Biochemist: The target is a DUF1398 family protein from Acinetobacter: MTTVTSKQISTIQQVFEQSNSGKIHFGEVIHQLVSIDVESYTVDYRRGETTYYFANGSSIRHVFETDGALIAADFDAKLIQEAILAAQSGQVMYPLFKALTFQAGCIGYHVWISGKNVQYFGRLGESHTEKFPA

The starting minibinder is: GLTDAELLAELEAHLAAVQRRHAEMRRIAREEGEIMYRLIKREARDDGLTEEQTKEKFDLYRRIMKALRKIFRYFRRKIKELKEAIAAV

The predicted pose of the binder on its target:
């Protein structure tokens, strides 16, 4: 049986709530998750789930309300890049970033914390990979 | 196999959900757009941005606002389609 610690559970809950309410930006999310040994996480917009993975095979899942029908049909990597630039510069927080990715046809993304990149996916298996900023 | 009543209920629920999401996204876009605009102005004033740096930030802002207007056109179109489908039942 794999286990997670109380600190891991509480930190993830706090990070999830703060990010989804637009109170912290991506860099702080990553900093907090590194401090509790999260290896990667995935956001599935259609299921309304964020799943955090640890190297030992354990995971923590949080649900959020979603309307996947509002995700645009076509994948627009250029709009994803623009949304990322705006988020990196502090011009948008996560709620607006998420709205832009819906318009970009993004069905979800995986944050490879140890790999220092994020992959965004479209309905036909399209992808856009963005490295963490230096 | 839905009855007419079941189909109408599903269409009305879908319309309400789309209208609710549309209103929420308009609120978020307005509020965060105002914050974004004010942050660019403050950086230009307080952080010594060049005219070119300031223009680049406003250009990104305008592209994001343009993308949001496309989203709102999609919502308006979807709402119209659902209302027409409801009327046809």
């Amino acid at each position: 049986m794999t286990t997670v610690t109380s600190k891991q559970i509480s930190t993830i809950q706090q990070v999830f709530e703060q990010s989804n309410s637009g109170k912290i930006h991506f860099g702080e999310v990553i900093h907090q998750l590194v401090s509790i040994d999260v290896e990667s996480y995935t956001v599935d917009y259609r299921r309304g789930e964020t799943t955090y993975y640890f190297a030992n095979g354990s995971s923590i899942r949080h649900v959020f309300e979603t309307d996947g029908a509002l995700i645009a049909a076509d994948f627009d990597a250029k709009l994803i890049q623009e949304a990322i630039l705006a988020a990196q510069s502090g011009q948008v927080m996560y709620p607006l970033f998420k709205a832009l990715t819906f318009q970009a046809g993004c069905i979800g993304y995986h944050v490879w914390i140890s790999g220092k990149n994020v992959q965004y996916f479209g309905r036909l298996g399209e992808s856009h990979t963005e490295k963490f900023p230096a | 196999g839905l009855t007419d009543a079941e189909l109408l209920a599903e269409l009305e629920a879908h319309l309400a959900a789309v209208q609710r999401r549309h209103a929420e996204m308009r609120r978020i876009a307005r509020e965060e757009g105002e914050i974004m605009y004010r942050l660019i102005k403050r950086e230009a004033r307080d952080d010594g941005l060049t005219e070119e740096q300031t223009k680049e930030k406003f250009d990104l802002y305008r592209r994001i606002m343009k993308a949001l207007r496309k989203i709102f056109r999609y919502f308006r179109r979807k709402i119209k389609e659902l209302k027409e489908a409801i009327a046809a039942v």

All structures and binding effects here are computed predictions, not experimental measurements.

What does R21V do to the binder?

Structural biologist: R21 sits in helix 1, with unknown partners because the starting design cannot be placed reliably on the target. Computed binding goes down. The valine variant has no dependable placement either, so contacts cannot explain the drop. The starting design remains the parent.

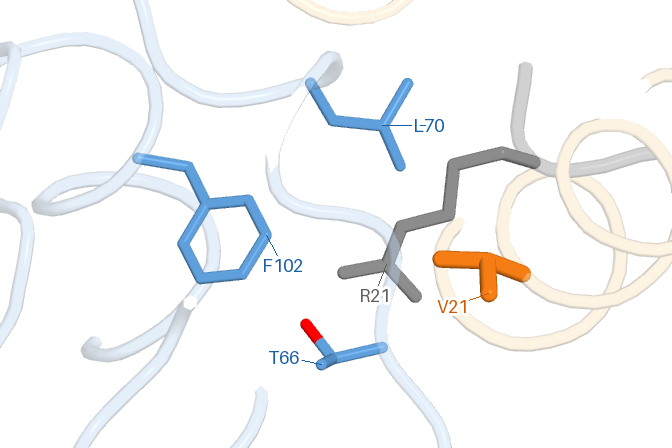
R21V, with the old binder side chain in gray, the new one in orange, and target T66, L70 and F102 in blue. Only one of the repeated predictions is pictured each time, with dashes for its possible hydrogen bonds; a bond that most other predictions lack is treated as absent in the text.

Biochemist: What about K70G, in the binder's helix 2?

Structural biologist: The lysine's contacts are equally uncertain. With glycine, computed binding stays about level. The binding mode is still unresolved, and the edit is not kept.

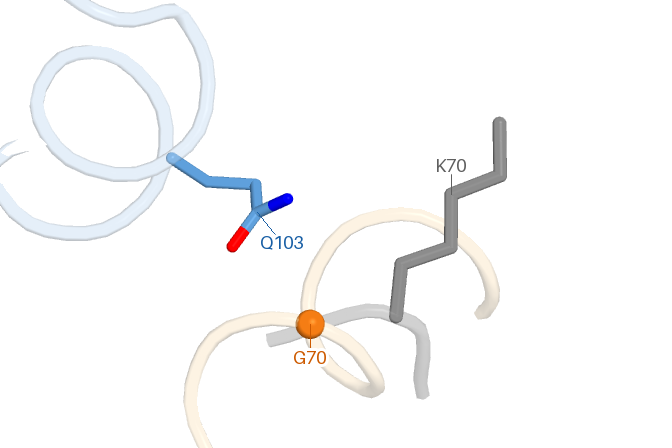
Binder edit K70G, shown with target Q103.

Biochemist: And I35R, back in helix 1?

Structural biologist: No partners can be assigned to I35. Computed binding goes up, and this variant becomes the parent. The binder now has a defined placement, with R35 hydrogen bonding to the backbone of target G90. Arginine probably suits this loop because it reaches far and donates hydrogen bonds, which isoleucine's side chain cannot.

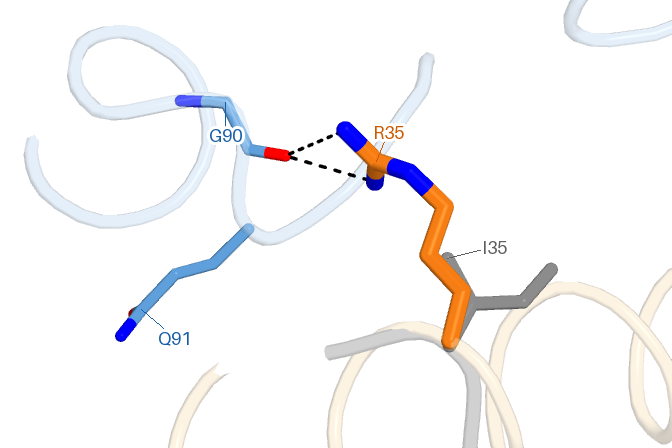
Binder edit I35R beside target G90 and Q91.

Biochemist: With R35 in place, what does Y74A do?

Structural biologist: Y74, in helix 2, rests against target D67 and L70. Trimming it sends computed binding up, so A74 is carried forward. The alanine only grazes target L70, while binder R21 loses its packing against target E65, as does binder L39 against target Q91. Those losses don't explain a gain, though the bulky ring may have hindered the overall fit.

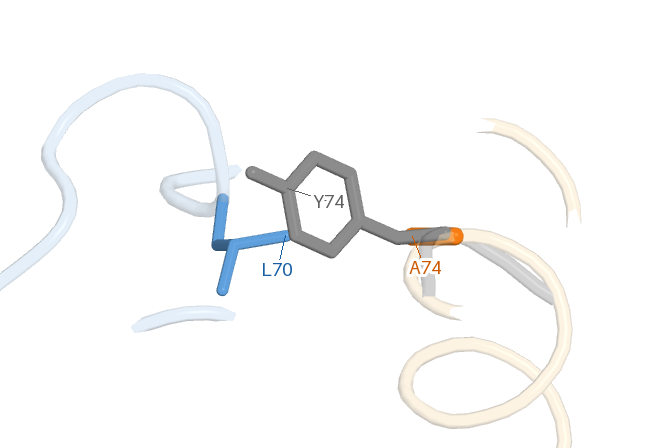
Binder edit Y74A near target L70, with the old binder superimposed on the new pose.

Biochemist: How does M25I fare?

Structural biologist: M25 extends from helix 1 to target A99. There is little change in computed binding. Isoleucine meets the same alanine, suggesting that either hydrophobic side chain can cover this spot. The parent keeps methionine.

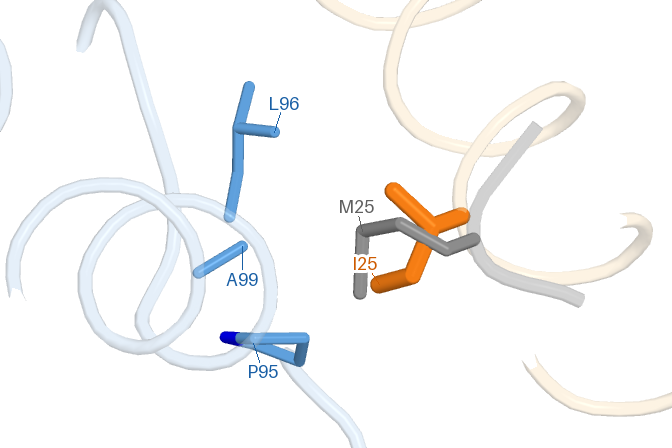
Binder edit M25I with target P95, L96 and A99.

Biochemist: What happens with R21Y?

Structural biologist: In the parent, R21 only brushes target E65. Computed binding goes down with tyrosine, so arginine stays. The ring lies against target E65, T66 and L70, but binder M25 loses its contact with target A99. Accommodating the ring may come at the expense of neighboring packing.

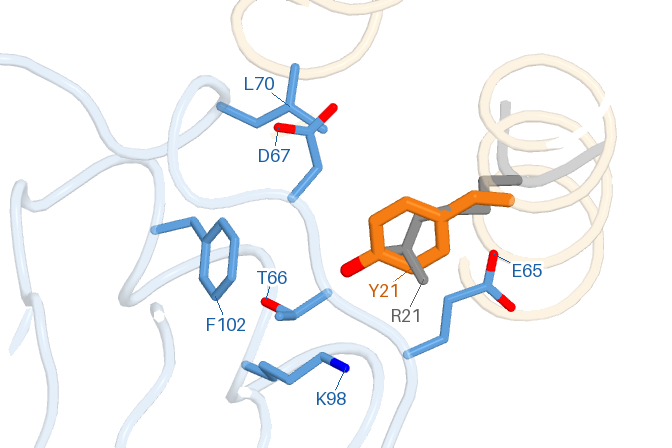
Binder edit R21Y among target E65, T66, D67, L70, K98 and F102.

Biochemist: The next step combines R35K/F75D. What follows?

Structural biologist: Binder R35 now hydrogen bonds to the backbone of target Q91, and F75, in helix 2, leans on target L70. The pair takes computed binding down and is dropped. The binder shifts: K35 just skims target G22, and D75 finds no lasting partner. Binder E32 also loses its hydrogen bond to the target M93 backbone, and binder K70 leaves target Q103. Either losing arginine's bond or putting a charge beside leucine could be responsible; this step cannot separate them.

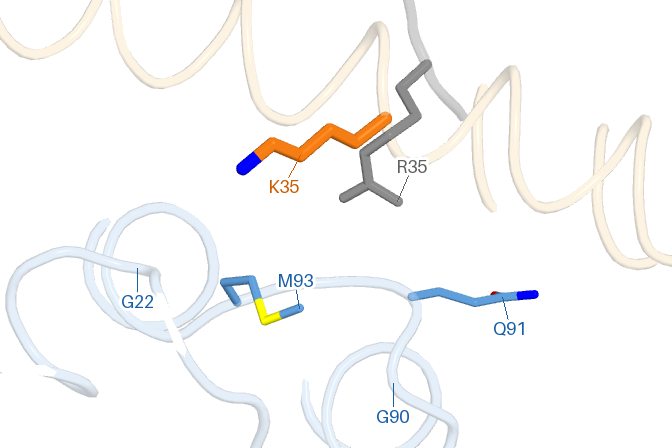
Binder edit R35K with target G22, G90, Q91 and M93.

Biochemist: What does A67Y do?

Structural biologist: A67, in helix 2, sits against target L79. Computed binding holds roughly steady. Tyrosine keeps that contact, reaches target L100 and hydrogen bonds to target E82. There is apparently room for a ring, but the added contacts bring no clear benefit, and alanine stays.

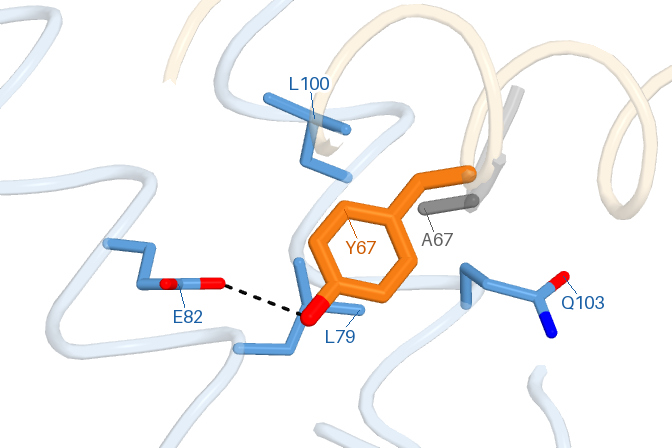
Binder edit A67Y with target L79, E82, L100 and Q103.

Biochemist: And A67P at the same position?

Structural biologist: This again replaces the alanine touching target L79. Computed binding goes down sharply, and the binder can no longer be placed with confidence. Since both alanine and tyrosine fit, the likely cause is the backbone: proline lacks the amide hydrogen a helix needs and tends to kink it. The parent is unchanged.

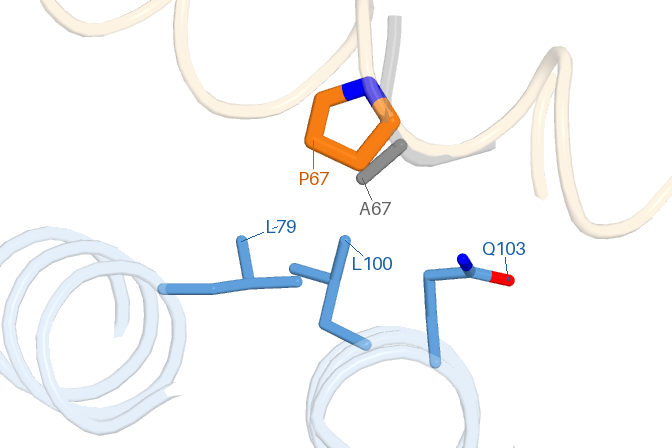
Binder edit A67P with target L79, L100 and Q103.

Biochemist: How about L60N?

Structural biologist: L60, in helix 2, nestles against E82 and L85 on a target helix. The edit brings computed binding down, so leucine is retained. Asparagine makes only glancing contact with target E82 and A86. It is probably too short and polar to cover the surface around target L85.

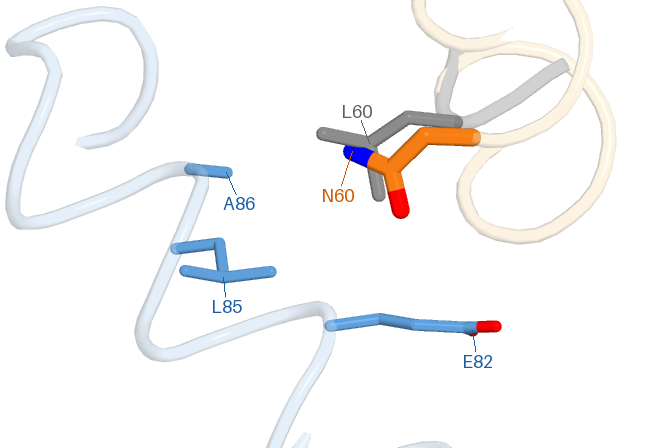
Binder edit L60N facing target E82, L85 and A86.

Biochemist: What comes of R21Q/F75Y?

Structural biologist: Binder R21 scarcely reaches target E65, while F75 rests on target L70. Computed binding goes up by a large margin, and both edits enter the parent. Q21 settles against target G68 and A69. Y75 keeps the ring contact with target L70 and adds a hydrogen bond to its backbone. Binder A17, V18 and I28 gain contacts with target D67, G68 and L96, respectively, although binder K70 loses its packing on target Q103. Glutamine may let helix 1 lie closer to the loop while the tyrosine hydroxyl anchors it, but neither edit can be credited alone.

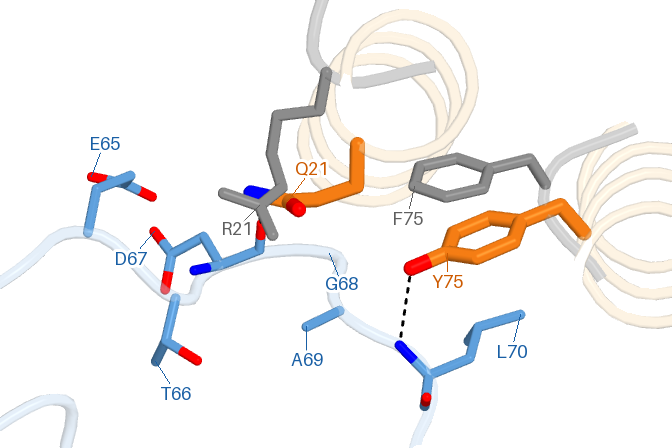
Binder edits R21Q/F75Y along target E65, T66, D67, G68, A69 and L70.

Biochemist: On that parent, what does K70Q do?

Structural biologist: Binder K70 now has only a faint contact with target Q103. Computed binding is essentially unmoved. Glutamine hydrogen bonds to Q103, perhaps merely replacing bonds that both would otherwise make with water. Lysine stays.

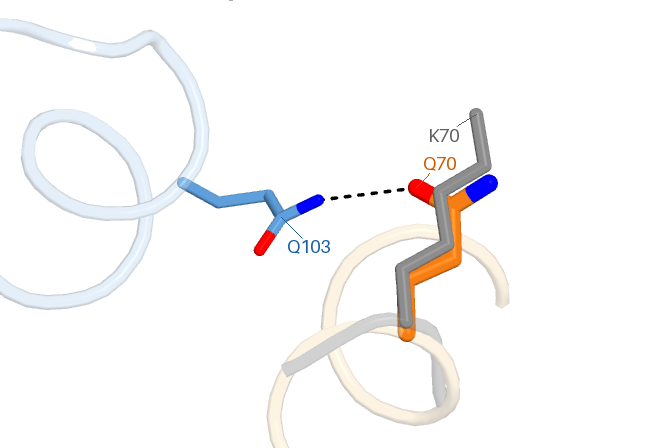
Binder edit K70Q beside target Q103.

Biochemist: And K57Q?

Structural biologist: K57, in helix 2, lightly touches target S89 and Q91. Computed binding comes out about the same, and the edit is left behind. Q57 forms a hydrogen bond to target Q91, which may likewise gain little over contact with water.

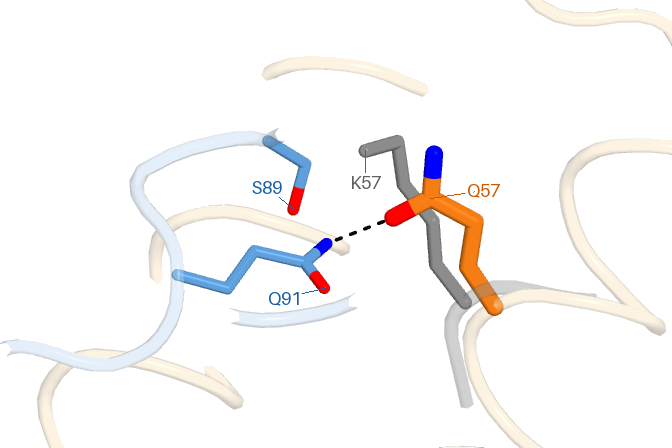
Binder edit K57Q near target S89 and Q91.

Biochemist: What is the effect of I71A?

Structural biologist: I71, in helix 2, presses against target A99 and Q103. With alanine, computed binding goes up, giving a new parent. A71 still meets target Q103, binder L68 gains packing against target L100, and binder E43 gains a hydrogen bond to target Q91. The smaller side chain plausibly lets the helices seat better.

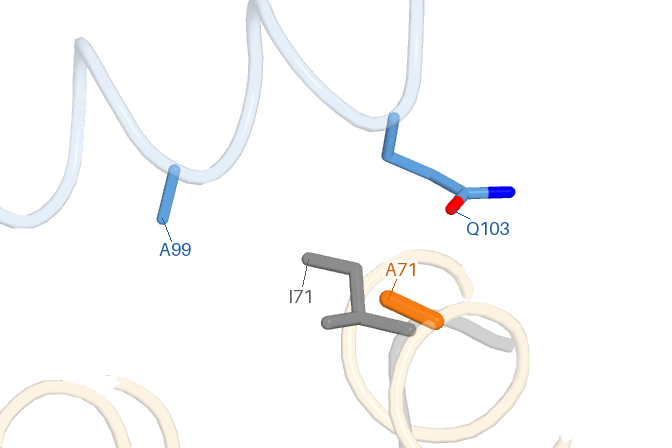
Binder edit I71A with target A99 and Q103.

Biochemist: How does L39N compare?

Structural biologist: L39, in helix 1, lies against target Q91. Computed binding shows no clear change. Asparagine hardly reaches Q91, and packing is lost between binder R35 and target M93, and between binder M36 and target V92. The contacts don't explain why this costs so little. The parent keeps leucine.

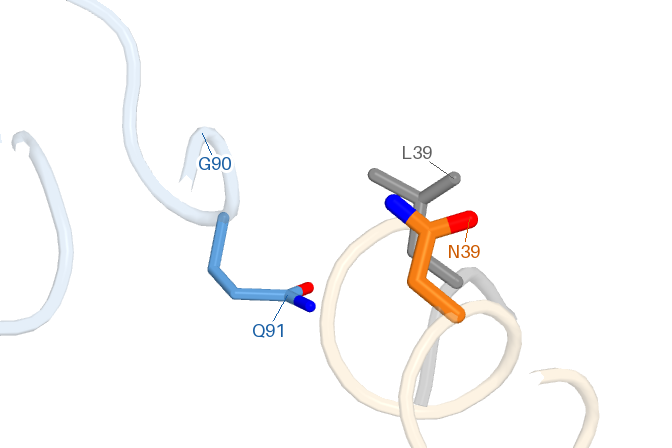
Binder edit L39N beside target G90 and Q91.

Biochemist: What about Y75L?

Structural biologist: Binder Y75 both rests on target L70 and hydrogen bonds to its backbone. Leucine sends computed binding down and is not kept. It preserves the packing but cannot make the bond. Binder Q21 moves from target G68 to L70, bonding to that backbone itself, and the backbone of binder A71 bonds to target Q103. Meanwhile, binder V18 loses target G68, and binder E43 its bond to target Q91. Tyrosine seems to help organize the interface, though this edit removes ring and hydroxyl together.

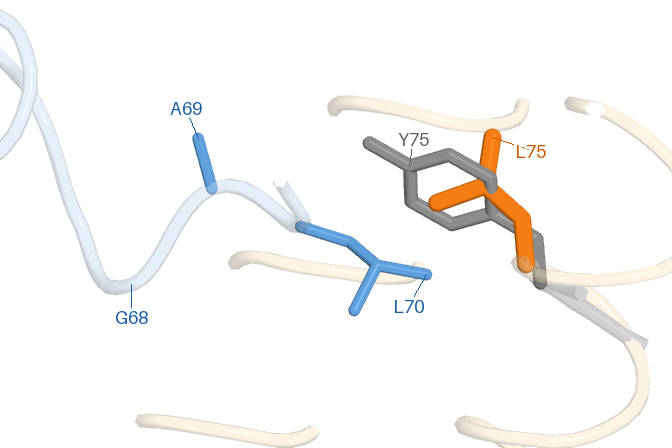
Binder edit Y75L with target G68, A69 and L70.

Biochemist: Which design ranks best overall?

Structural biologist: The one carrying R21Q/I35R/I71A/Y74A/F75Y, with computed binding far above the start and a confidently predicted interface. Its sequence is: GLTDAELLAELEAHLAAVQRQHAEMRRIAREEGERMYRLIKREARDDGLTEEQTKEKFDLYRRIMKALRKAFRAYRRKIKELKEAIAAV

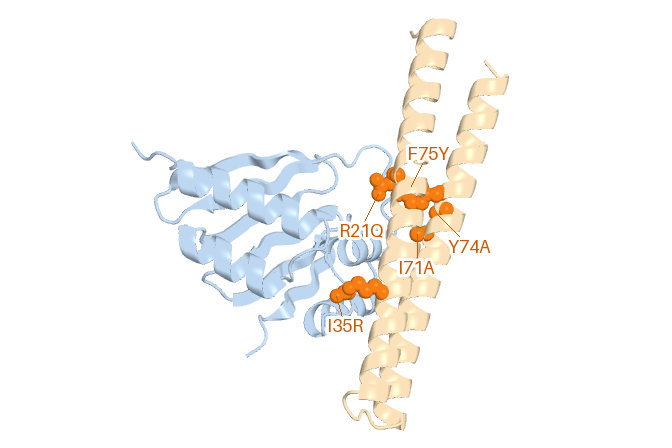
The whole final complex, with the target pale blue, the binder pale orange, and side chains that differ from the start as orange spheres.

Biochemist: So what does this target want from a binder?

Structural biologist: The predictions favor hydrophobic packing on the target's helices, with hydrogen bonds to its loop backbones. Binder M25, I28, I64 and L68 cover the patch formed by target P95, L96, A99 and L100. Binder position 60 does better with leucine than asparagine against target L85, and nearby R63 forms a salt bridge with target E82. Several of these residues are never varied, so their roles rest on the modelled structure alone.

At the loops, the predictions favor a long donor, binder R35, for the backbone of target G90 and Q91, while binder E32 bonds to the backbone of target M93 and L96. They also favor binder Y75 at target L70, paired with Q21 against target G68 and A69. Binder positions 71 and 74 do better with small side chains.

They argue against proline at binder position 67, valine or tyrosine at 21, leucine at 75, and the R35K/F75D pair. Extra hydrogen bonds from binder positions 57, 67 or 70 bring little predicted benefit.